# Designing a minibinder for a clostridial trigger factor domain protein

The target is a trigger factor C-terminal domain-containing protein from a Clostridia bacterium. The site is largely helical and combines aromatic and aliphatic side chains with acidic residues and exposed backbone.

Target sequence: MTWEDYYDKCSDWAISTQVSKISQITDFGSSDQVWEIAQDYMDGKAASRLIRKAVAAGVHFTGEEIEEMLYYADMDSVNQAVKAAVLPLTEDQIFTFQGIIDDDILAEVARESGVNLDADEFERETDPQETPKERRKRHRKEFWTGAAETMMIDLFIDDFFGNRKDK

The starting binder has 81 residues in three helices: SKYLEDKKQVFLAIKELAFGARNTKGKIKDIKLAYGGKDSPEMNKAIKDAQDALLANNQSVISQLLDYAKKNDVDLKDFIQ

Predicted structure:
């Protein structure tokens, strides 16, 4: 099955059919096409399988695409995508992945991106009027605000929970 | 390192819920295809049952996320309603 056929027809198939036909794909399109159908038309297991197959076939996802897939694909697939990412990754992307992506994979792509992982994320912030305790509290709040927005906007406001909120 | 451990635990909790939600979205798609997309009480009940199962299976994770948000001064009311 050509990539064009899979890409054009995937949205019409049941999830089990999407998954069973992944093995029939002979070549892949661009990373943005792969991520589009994984994000829009697949569940987490199907998306994970497609991403791994695409990476194995030589597709390189951008740092922005991988940031989006953190919550939508299994960690094995996300780690493989990071290992084969379009380089360089930005410093912000590297620090986003820190603690989440496997340490050895992140160390390699950080090195290849010219980013020093030995720097503490607190040391990147140079506000001399902020105490270490205040800095930790601010970072914790910023992380939680972003996580809550991801959960509420993408999961609860998205079509999945929209019908239940009306009821 | 404490921050990174907390970050990982919160990330894994959100990810588990996001996976459950996406799997339920896929199940709903399959239900709609099985009924030919015809709006019927039977199809609508099957969809509602899938949504109810997601909430029932993830009440503990949702409660943990709400507790973490409260401890970090995040008001989730703006995102639910």
């Amino acid at each position: 099955m050509t990539w064009e056929d899979y890409y054009d027809k995937c949205s019409d198939w049941a999830i089990s059919t999407q998954v069973s036909k992944i093995s029939q794909i002979t070549d892949f399109g661009s990373s943005d096409q792969v991520w589009e159908i994984a994000q829009d038309y697949m569940d987490g297991k199907a998306a994970s399988r497609l991403i791994r197959k695409a990476v194995a076939a030589g597709v390189h996802f951008t740092g922005e695409e991988i940031e989006e897939m953190l919550y939508y694909a299994d960690m094995d697939s996300v780690n493989q995508a990071v290992k084969a990412a379009v380089l360089p990754l930005t410093e912000d992307q590297i620090f986003t992945f820190q603690g989440i992506i496997d340490d050895d994979i992140l160390a390699e792509v950080a090195r290849e991106s010219g980013v020093n992982l030995d720097a503490d994320e607190f040391e990147r912030e140079t506000d001399p009027q902020e105490t270490p305790k205040e800095r930790r509290k601010r970072h914790r709040k910023e992380f939680w605000t972003g996580a809550a927005e991801t959960m509420m906007i993408d999961l609860f406001i998205d079509d999945f929970f929209g019908n239940r909120k009306d009821k | 390192s404490k921050y990174l451990e907390d970050k990982k635990q919160v990330f894994l909790a959100i990810k588990e819920l996001a996976f459950g939600a996406r799997n339920t979205k896929g199940k709903i798609k399959d239900i709609k295809l099985a009924y030919g997309g015809k709006d019927s009480p039977e199809m609508n009940k099957a969809i509602k049952d899938a949504q109810d199962a997601l909430l029932a299976n993830n009440q503990s994770v949702i409660s943990q996320l709400l507790d973490y948000a409260k401890k970090n001064d995040v008001d989730l009311k703006d995102f639910i309603q």

All structures and binding effects described here are computed, not measured. Every mutation is in the binder and, unless otherwise stated, in helix 1, which runs along the site. Each variant is compared with the current lead, the best design so far.

## Round 1: Asp30Met

Asp30Met leaves predicted affinity essentially unchanged and is not kept. Aspartate touches target Ala14 and Ile15 and hydrogen-bonds to the latter's backbone. Methionine retains only the Ala14 contact, and the binder shifts. That hydrogen bond appears dispensable, or is offset by new contacts elsewhere.

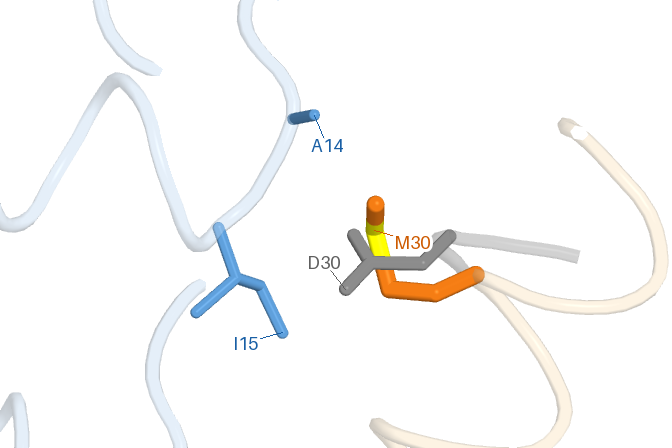
Asp30Met beside target Ala14 and Ile15, with the old side chain gray, the new one orange and target residues blue. Only one of the repeated predictions is pictured each time, with dashes for its possible hydrogen bonds; a bond that most other predictions lack is treated as absent in the text.

## Round 2: Lys15Ile

The Lys15Ile variant is expected to be a far weaker binder and is discarded. Lysine hydrogen-bonds to the backbone of target Leu70 and Ala73 while lying against Asp74 and Met75. Isoleucine is shorter and has no side-chain donor, which may explain why no reliable pose emerges.

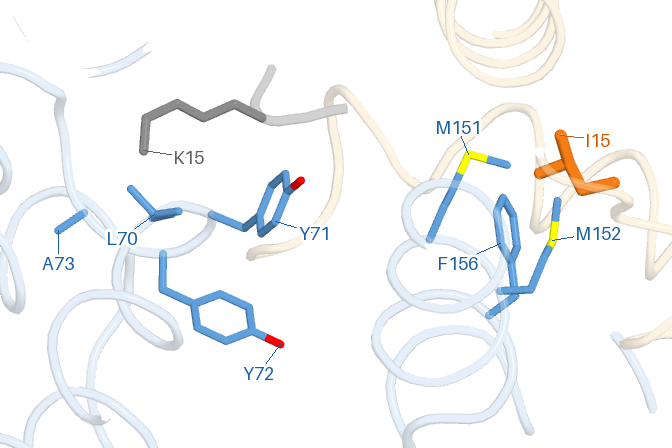
Lys15Ile laid onto the earlier pose, near target Leu70, Tyr71, Tyr72 and Ala73.

## Round 3: Ala18Ser/Phe19Gln

With Ala18Ser/Phe19Gln, predicted affinity rises, making this the current lead. Ala18 only grazes the target, whereas serine hydrogen-bonds to target Asp154 and the Tyr71 backbone. Glutamine gives up phenylalanine's packing against target Gly44, Ala73 and Asp74, but stays against Tyr72 and bonds to its backbone. Satisfying these polar groups plausibly helps, although the pose also shifts and neither mutation can be credited alone.

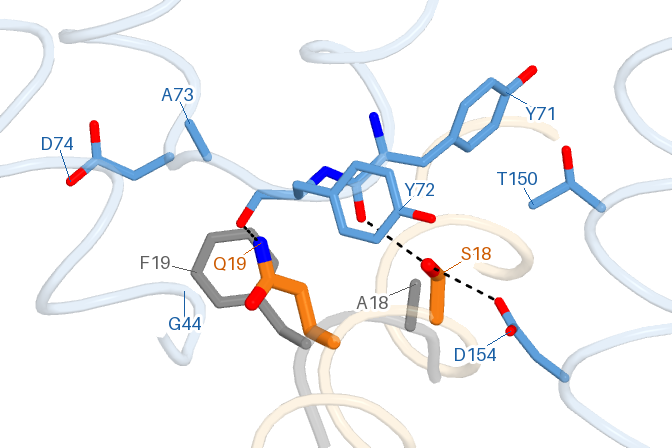
Ala18Ser/Phe19Gln with target Tyr71, Tyr72 and Asp154.

## Round 4: Lys7Asp/Arg22Leu

Lys7Asp/Arg22Leu is predicted to bind much more weakly and is dropped. Lys7 donates hydrogen bonds to the backbone of target Phe95, Thr96 and Gln98. Aspartate cannot, and instead forms a salt bridge with target Arg140. Leu22 keeps arginine's contact with target Tyr72 but loses its backbone bonds to Ala38, Gln39 and Met42. The pose shifts, and either loss could be responsible.

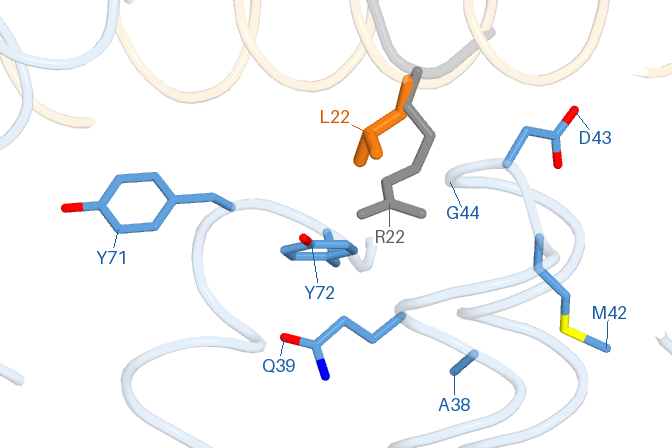
Arg22Leu with target Ala38, Gln39, Met42 and Tyr72.

## Round 5: Asn23Asp/Gln51Arg

Asn23Asp/Gln51Arg is about level with the current lead by the score, so neither mutation is retained. Both original residues hardly reach the target. Arg51, in helix 2, gains a hydrogen bond to the backbone of target Asp159, while Asp23 brings negative charge close to target Asp43. The effects may cancel, or both may be small.

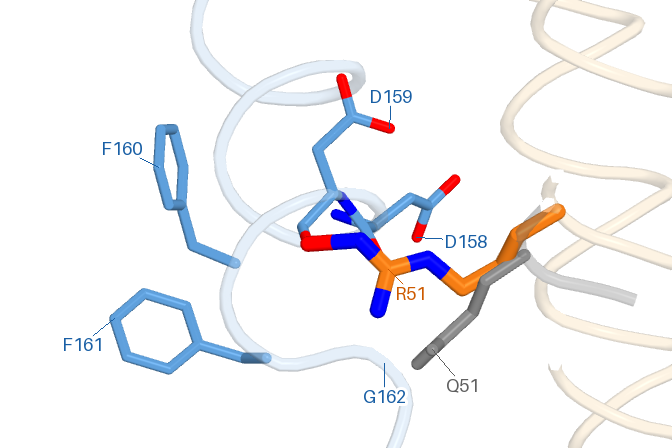
Gln51Arg beside target Asp159 and Phe160.

## Round 6: Gln19Ile/Asp75Lys

Predicted affinity falls sharply with Gln19Ile/Asp75Lys, and the current lead stands. Isoleucine loses glutamine's packing and backbone bond at target Tyr72, and the binder moves. Binder position 75, in a loop, has no lasting target contact with either side chain. Position 19 is thus the likelier cause, though an indirect effect of the charge reversal remains possible.

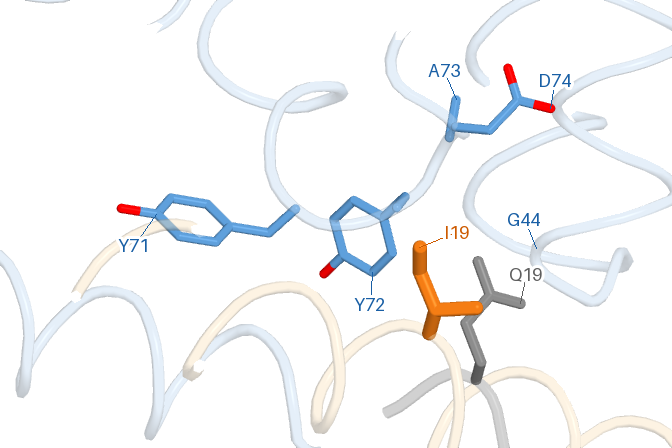
Gln19Ile near target Tyr71, Tyr72 and Ala73.

## Round 7: Val10Ile/Gly26Ala

Val10Ile/Gly26Ala is predicted to bind more tightly and becomes the current lead. Isoleucine, like valine, rests on target Trp144, but offers an extra carbon. Gly26 only brushes target Ile15, whereas alanine packs against both Ile15 and Asp43. Better filling of small gaps could explain the gain, as could alanine's greater helix propensity.

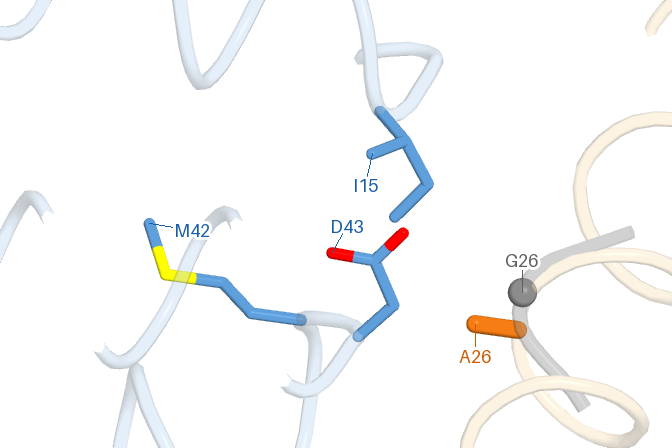
Gly26Ala with target Ile15, Met42 and Asp43.

## Round 8: Tyr3Pro/Leu54Ala

Tyr3Pro/Leu54Ala is far inferior by the score and is set aside. Tyr3 lies against target Arg140 and hydrogen-bonds to Trp144; proline does neither and touches Phe122 instead. In helix 2, Ala54 still meets target Phe160, but with a smaller side chain than leucine. Reduced packing at either position may contribute.

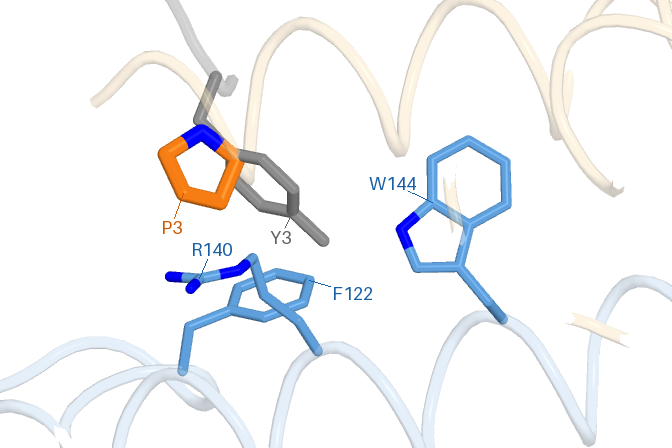
Tyr3Pro with target Phe122, Arg140 and Trp144.

## Round 9: Tyr3Trp/Leu4Glu

Tyr3Trp/Leu4Glu is expected to be a much weaker binder and is not adopted. Tryptophan packs against target Arg140, Phe143 and Trp144 but loses tyrosine's hydrogen bond. Glu4 abandons leucine's contacts with target Gln98 and Gly99. The larger ring may disturb its neighbors, or glutamate may be poorly suited to this acidic target.

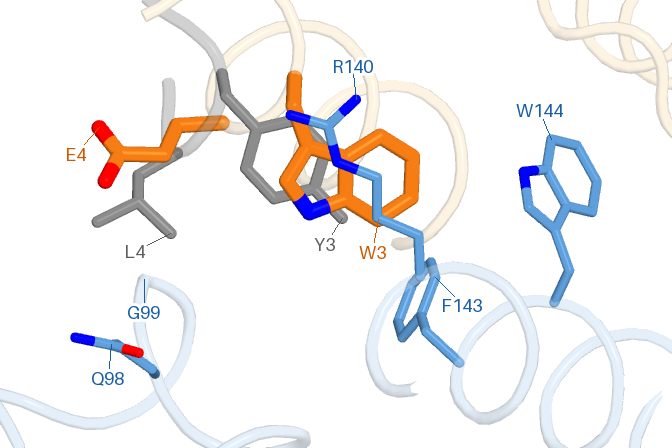
Tyr3Trp/Leu4Glu with target Gln98, Gly99, Arg140, Phe143 and Trp144.

## Round 10: Lys7Glu/Phe79Met

For Lys7Glu/Phe79Met, predicted affinity falls steeply, leaving the current lead in place. No dependable pose is found. Glutamate cannot donate lysine's backbone hydrogen bonds, and methionine removes a helix 3 ring that rests on target Trp144. Together with round 4, this suggests that an acid is unsuitable at position 7, although neither round isolates it.

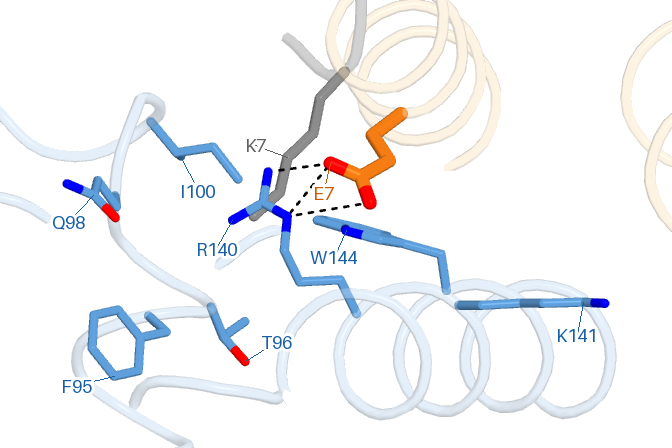
Lys7Glu with target Phe95, Thr96, Gln98 and Arg140.

## Round 11: Leu4Ile/Phe11Asn

Leu4Ile/Phe11Asn is predicted to bind far more weakly and is rejected. Leu4 touches target Gln98 and Gly99, and Phe11 sits against target Leu70, Tyr71 and Ile100. The variant has no convincing pose. Putting a small polar amide into that hydrophobic patch probably costs more than exchanging leucine for its isomer.

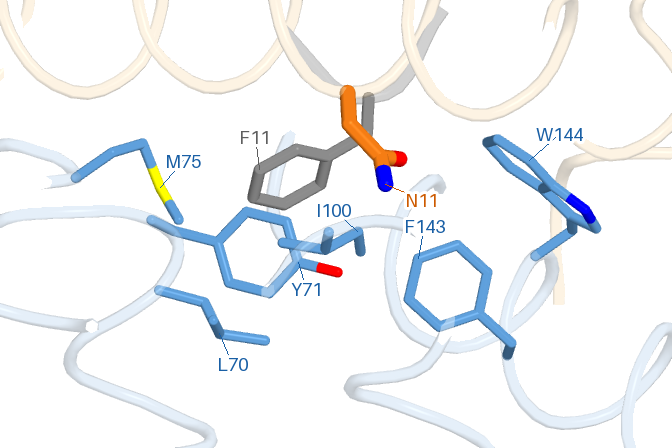
Phe11Asn laid onto the earlier pose, near target Leu70, Tyr71 and Ile100.

## Round 12: Ile14Pro/Arg22Pro

By the score, Ile14Pro/Arg22Pro is greatly inferior, and it goes no further. Ile14 packs against target Tyr71, Trp144, Ala147 and Met151, while Arg22 in the current lead touches target Tyr72 and pairs with Asp154. Proline lacks the backbone NH needed within a helix, so distortion of helix 1 may explain why the variant cannot be placed reliably.

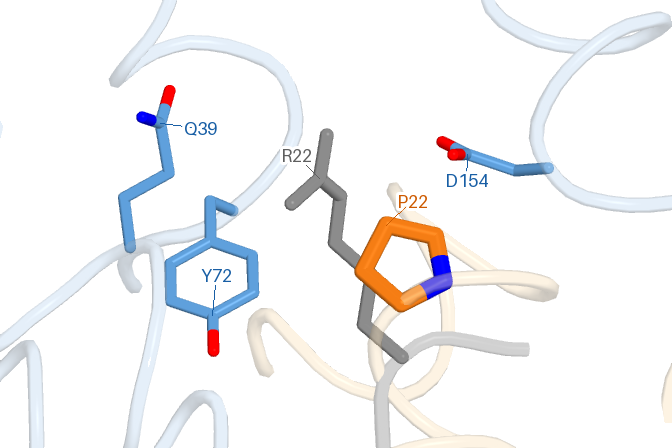
Arg22Pro laid onto the earlier pose, near target Gln39, Tyr72 and Asp154.

## Round 13: Lys15Arg/Asn23Ala

Lys15Arg/Asn23Ala is expected to be a weaker binder and is not carried forward. Arginine preserves lysine's backbone bonds to target Leu70 and Ala73. Alanine, however, loses the packing on target Asp43 and the backbone bond to Gly44 that Asn23 now makes. The contacts point to position 23, but arginine's bulk may also matter.

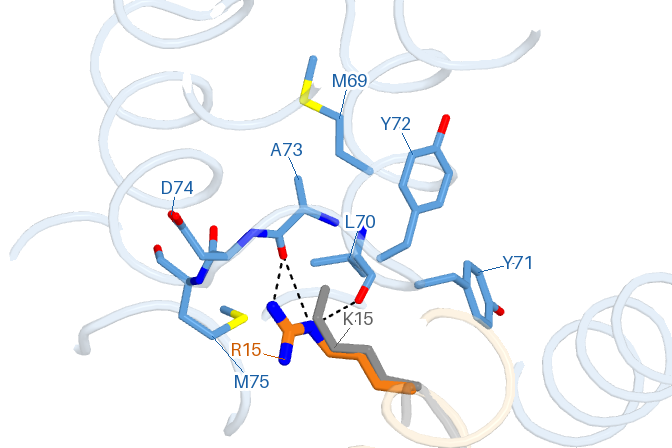
Lys15Arg with target Leu70, Tyr71, Ala73 and Met75.

## Round 14: Arg22Met

Arg22Met raises predicted affinity and becomes the current lead. Methionine gives up the salt bridge to target Asp154, keeps the Tyr72 contact and adds packing against Asp43 and Gly44. Nearby, binder Lys25 gains a bond to the backbone of target Asp40. A flexible, uncharged chain seems to fit this spot better than arginine.

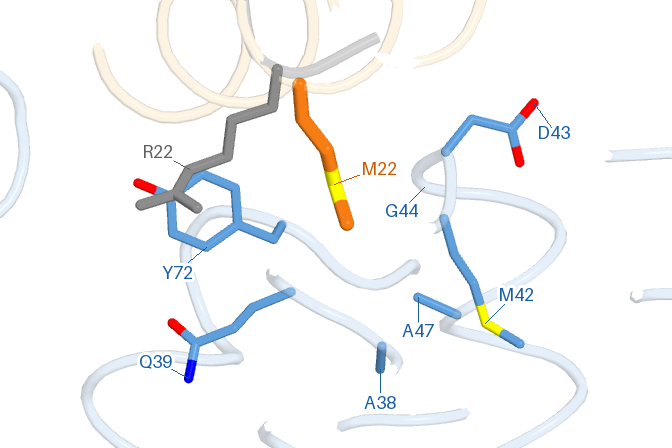
Arg22Met with target Asp43, Gly44 and Tyr72.

## Round 15: Ser18Ala/Met22Arg

Ser18Ala/Met22Arg, which restores two starting residues, is predicted to bind more weakly and is not kept. Alanine loosens serine's packing against target Tyr71 and Tyr72. Arginine bonds to the backbone of target Ala38, Gln39 and Met42, but binder Lys25 loses its bond to target Asp40. The result agrees with round 14 without isolating the role of Ser18.

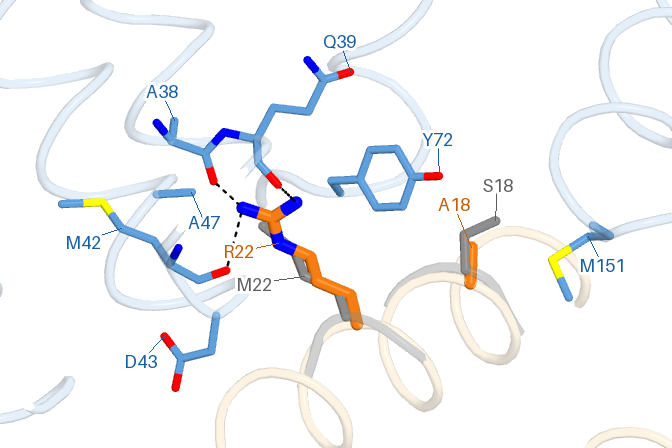
Ser18Ala/Met22Arg with target Ala38, Gln39, Met42 and Tyr72.

## The final design

The best design is the round 14 variant, carrying Val10Ile/Ala18Ser/Phe19Gln/Arg22Met/Gly26Ala. It is far superior to the start by the score, and its interface is predicted with confidence.

Final sequence: SKYLEDKKQIFLAIKELSQGAMNTKAKIKDIKLAYGGKDSPEMNKAIKDAQDALLANNQSVISQLLDYAKKNDVDLKDFIQ

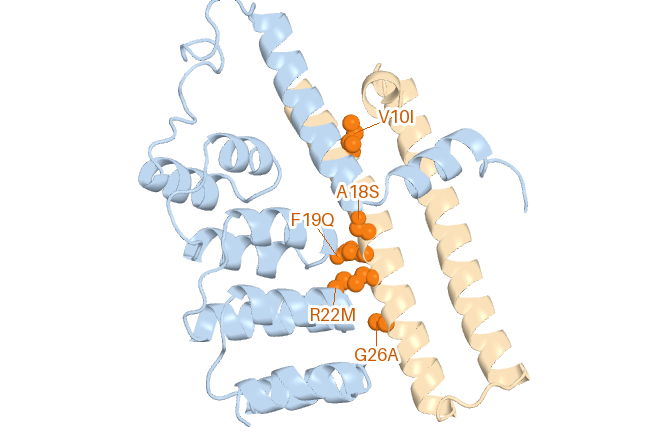
The final complex, with the target pale blue, the binder pale orange and side chains that differ from the start as orange spheres.

## What the target wants from a binder

The predictions favor an unbroken helix 1 that combines hydrophobic packing with hydrogen bonds to target backbone. Binder Lys7 reaches the backbone of target Phe95, Thr96 and Gln98, and Lys15 that of target Leu70 and Ala73. Between them, nonpolar Ile10, Phe11 and Ile14 cover the patch around target Tyr71, Ile100 and Trp144, with binder Tyr3 and Leu4 packing at the helix's start.

Around target Tyr72 and Asp43, the preferred binder combination is a small Ser18, hydrogen-bonding amides at 19 and 23, a flexible Met22 and a compact Ala26. Position 30 tolerates either aspartate or methionine.

The predictions argue against isoleucine at 15 and, on evidence from paired mutations, against acids at 4 or 7, a small polar residue at 11, isoleucine at 19 and prolines in helix 1. They give little reason to pursue salt bridges at the expense of close packing.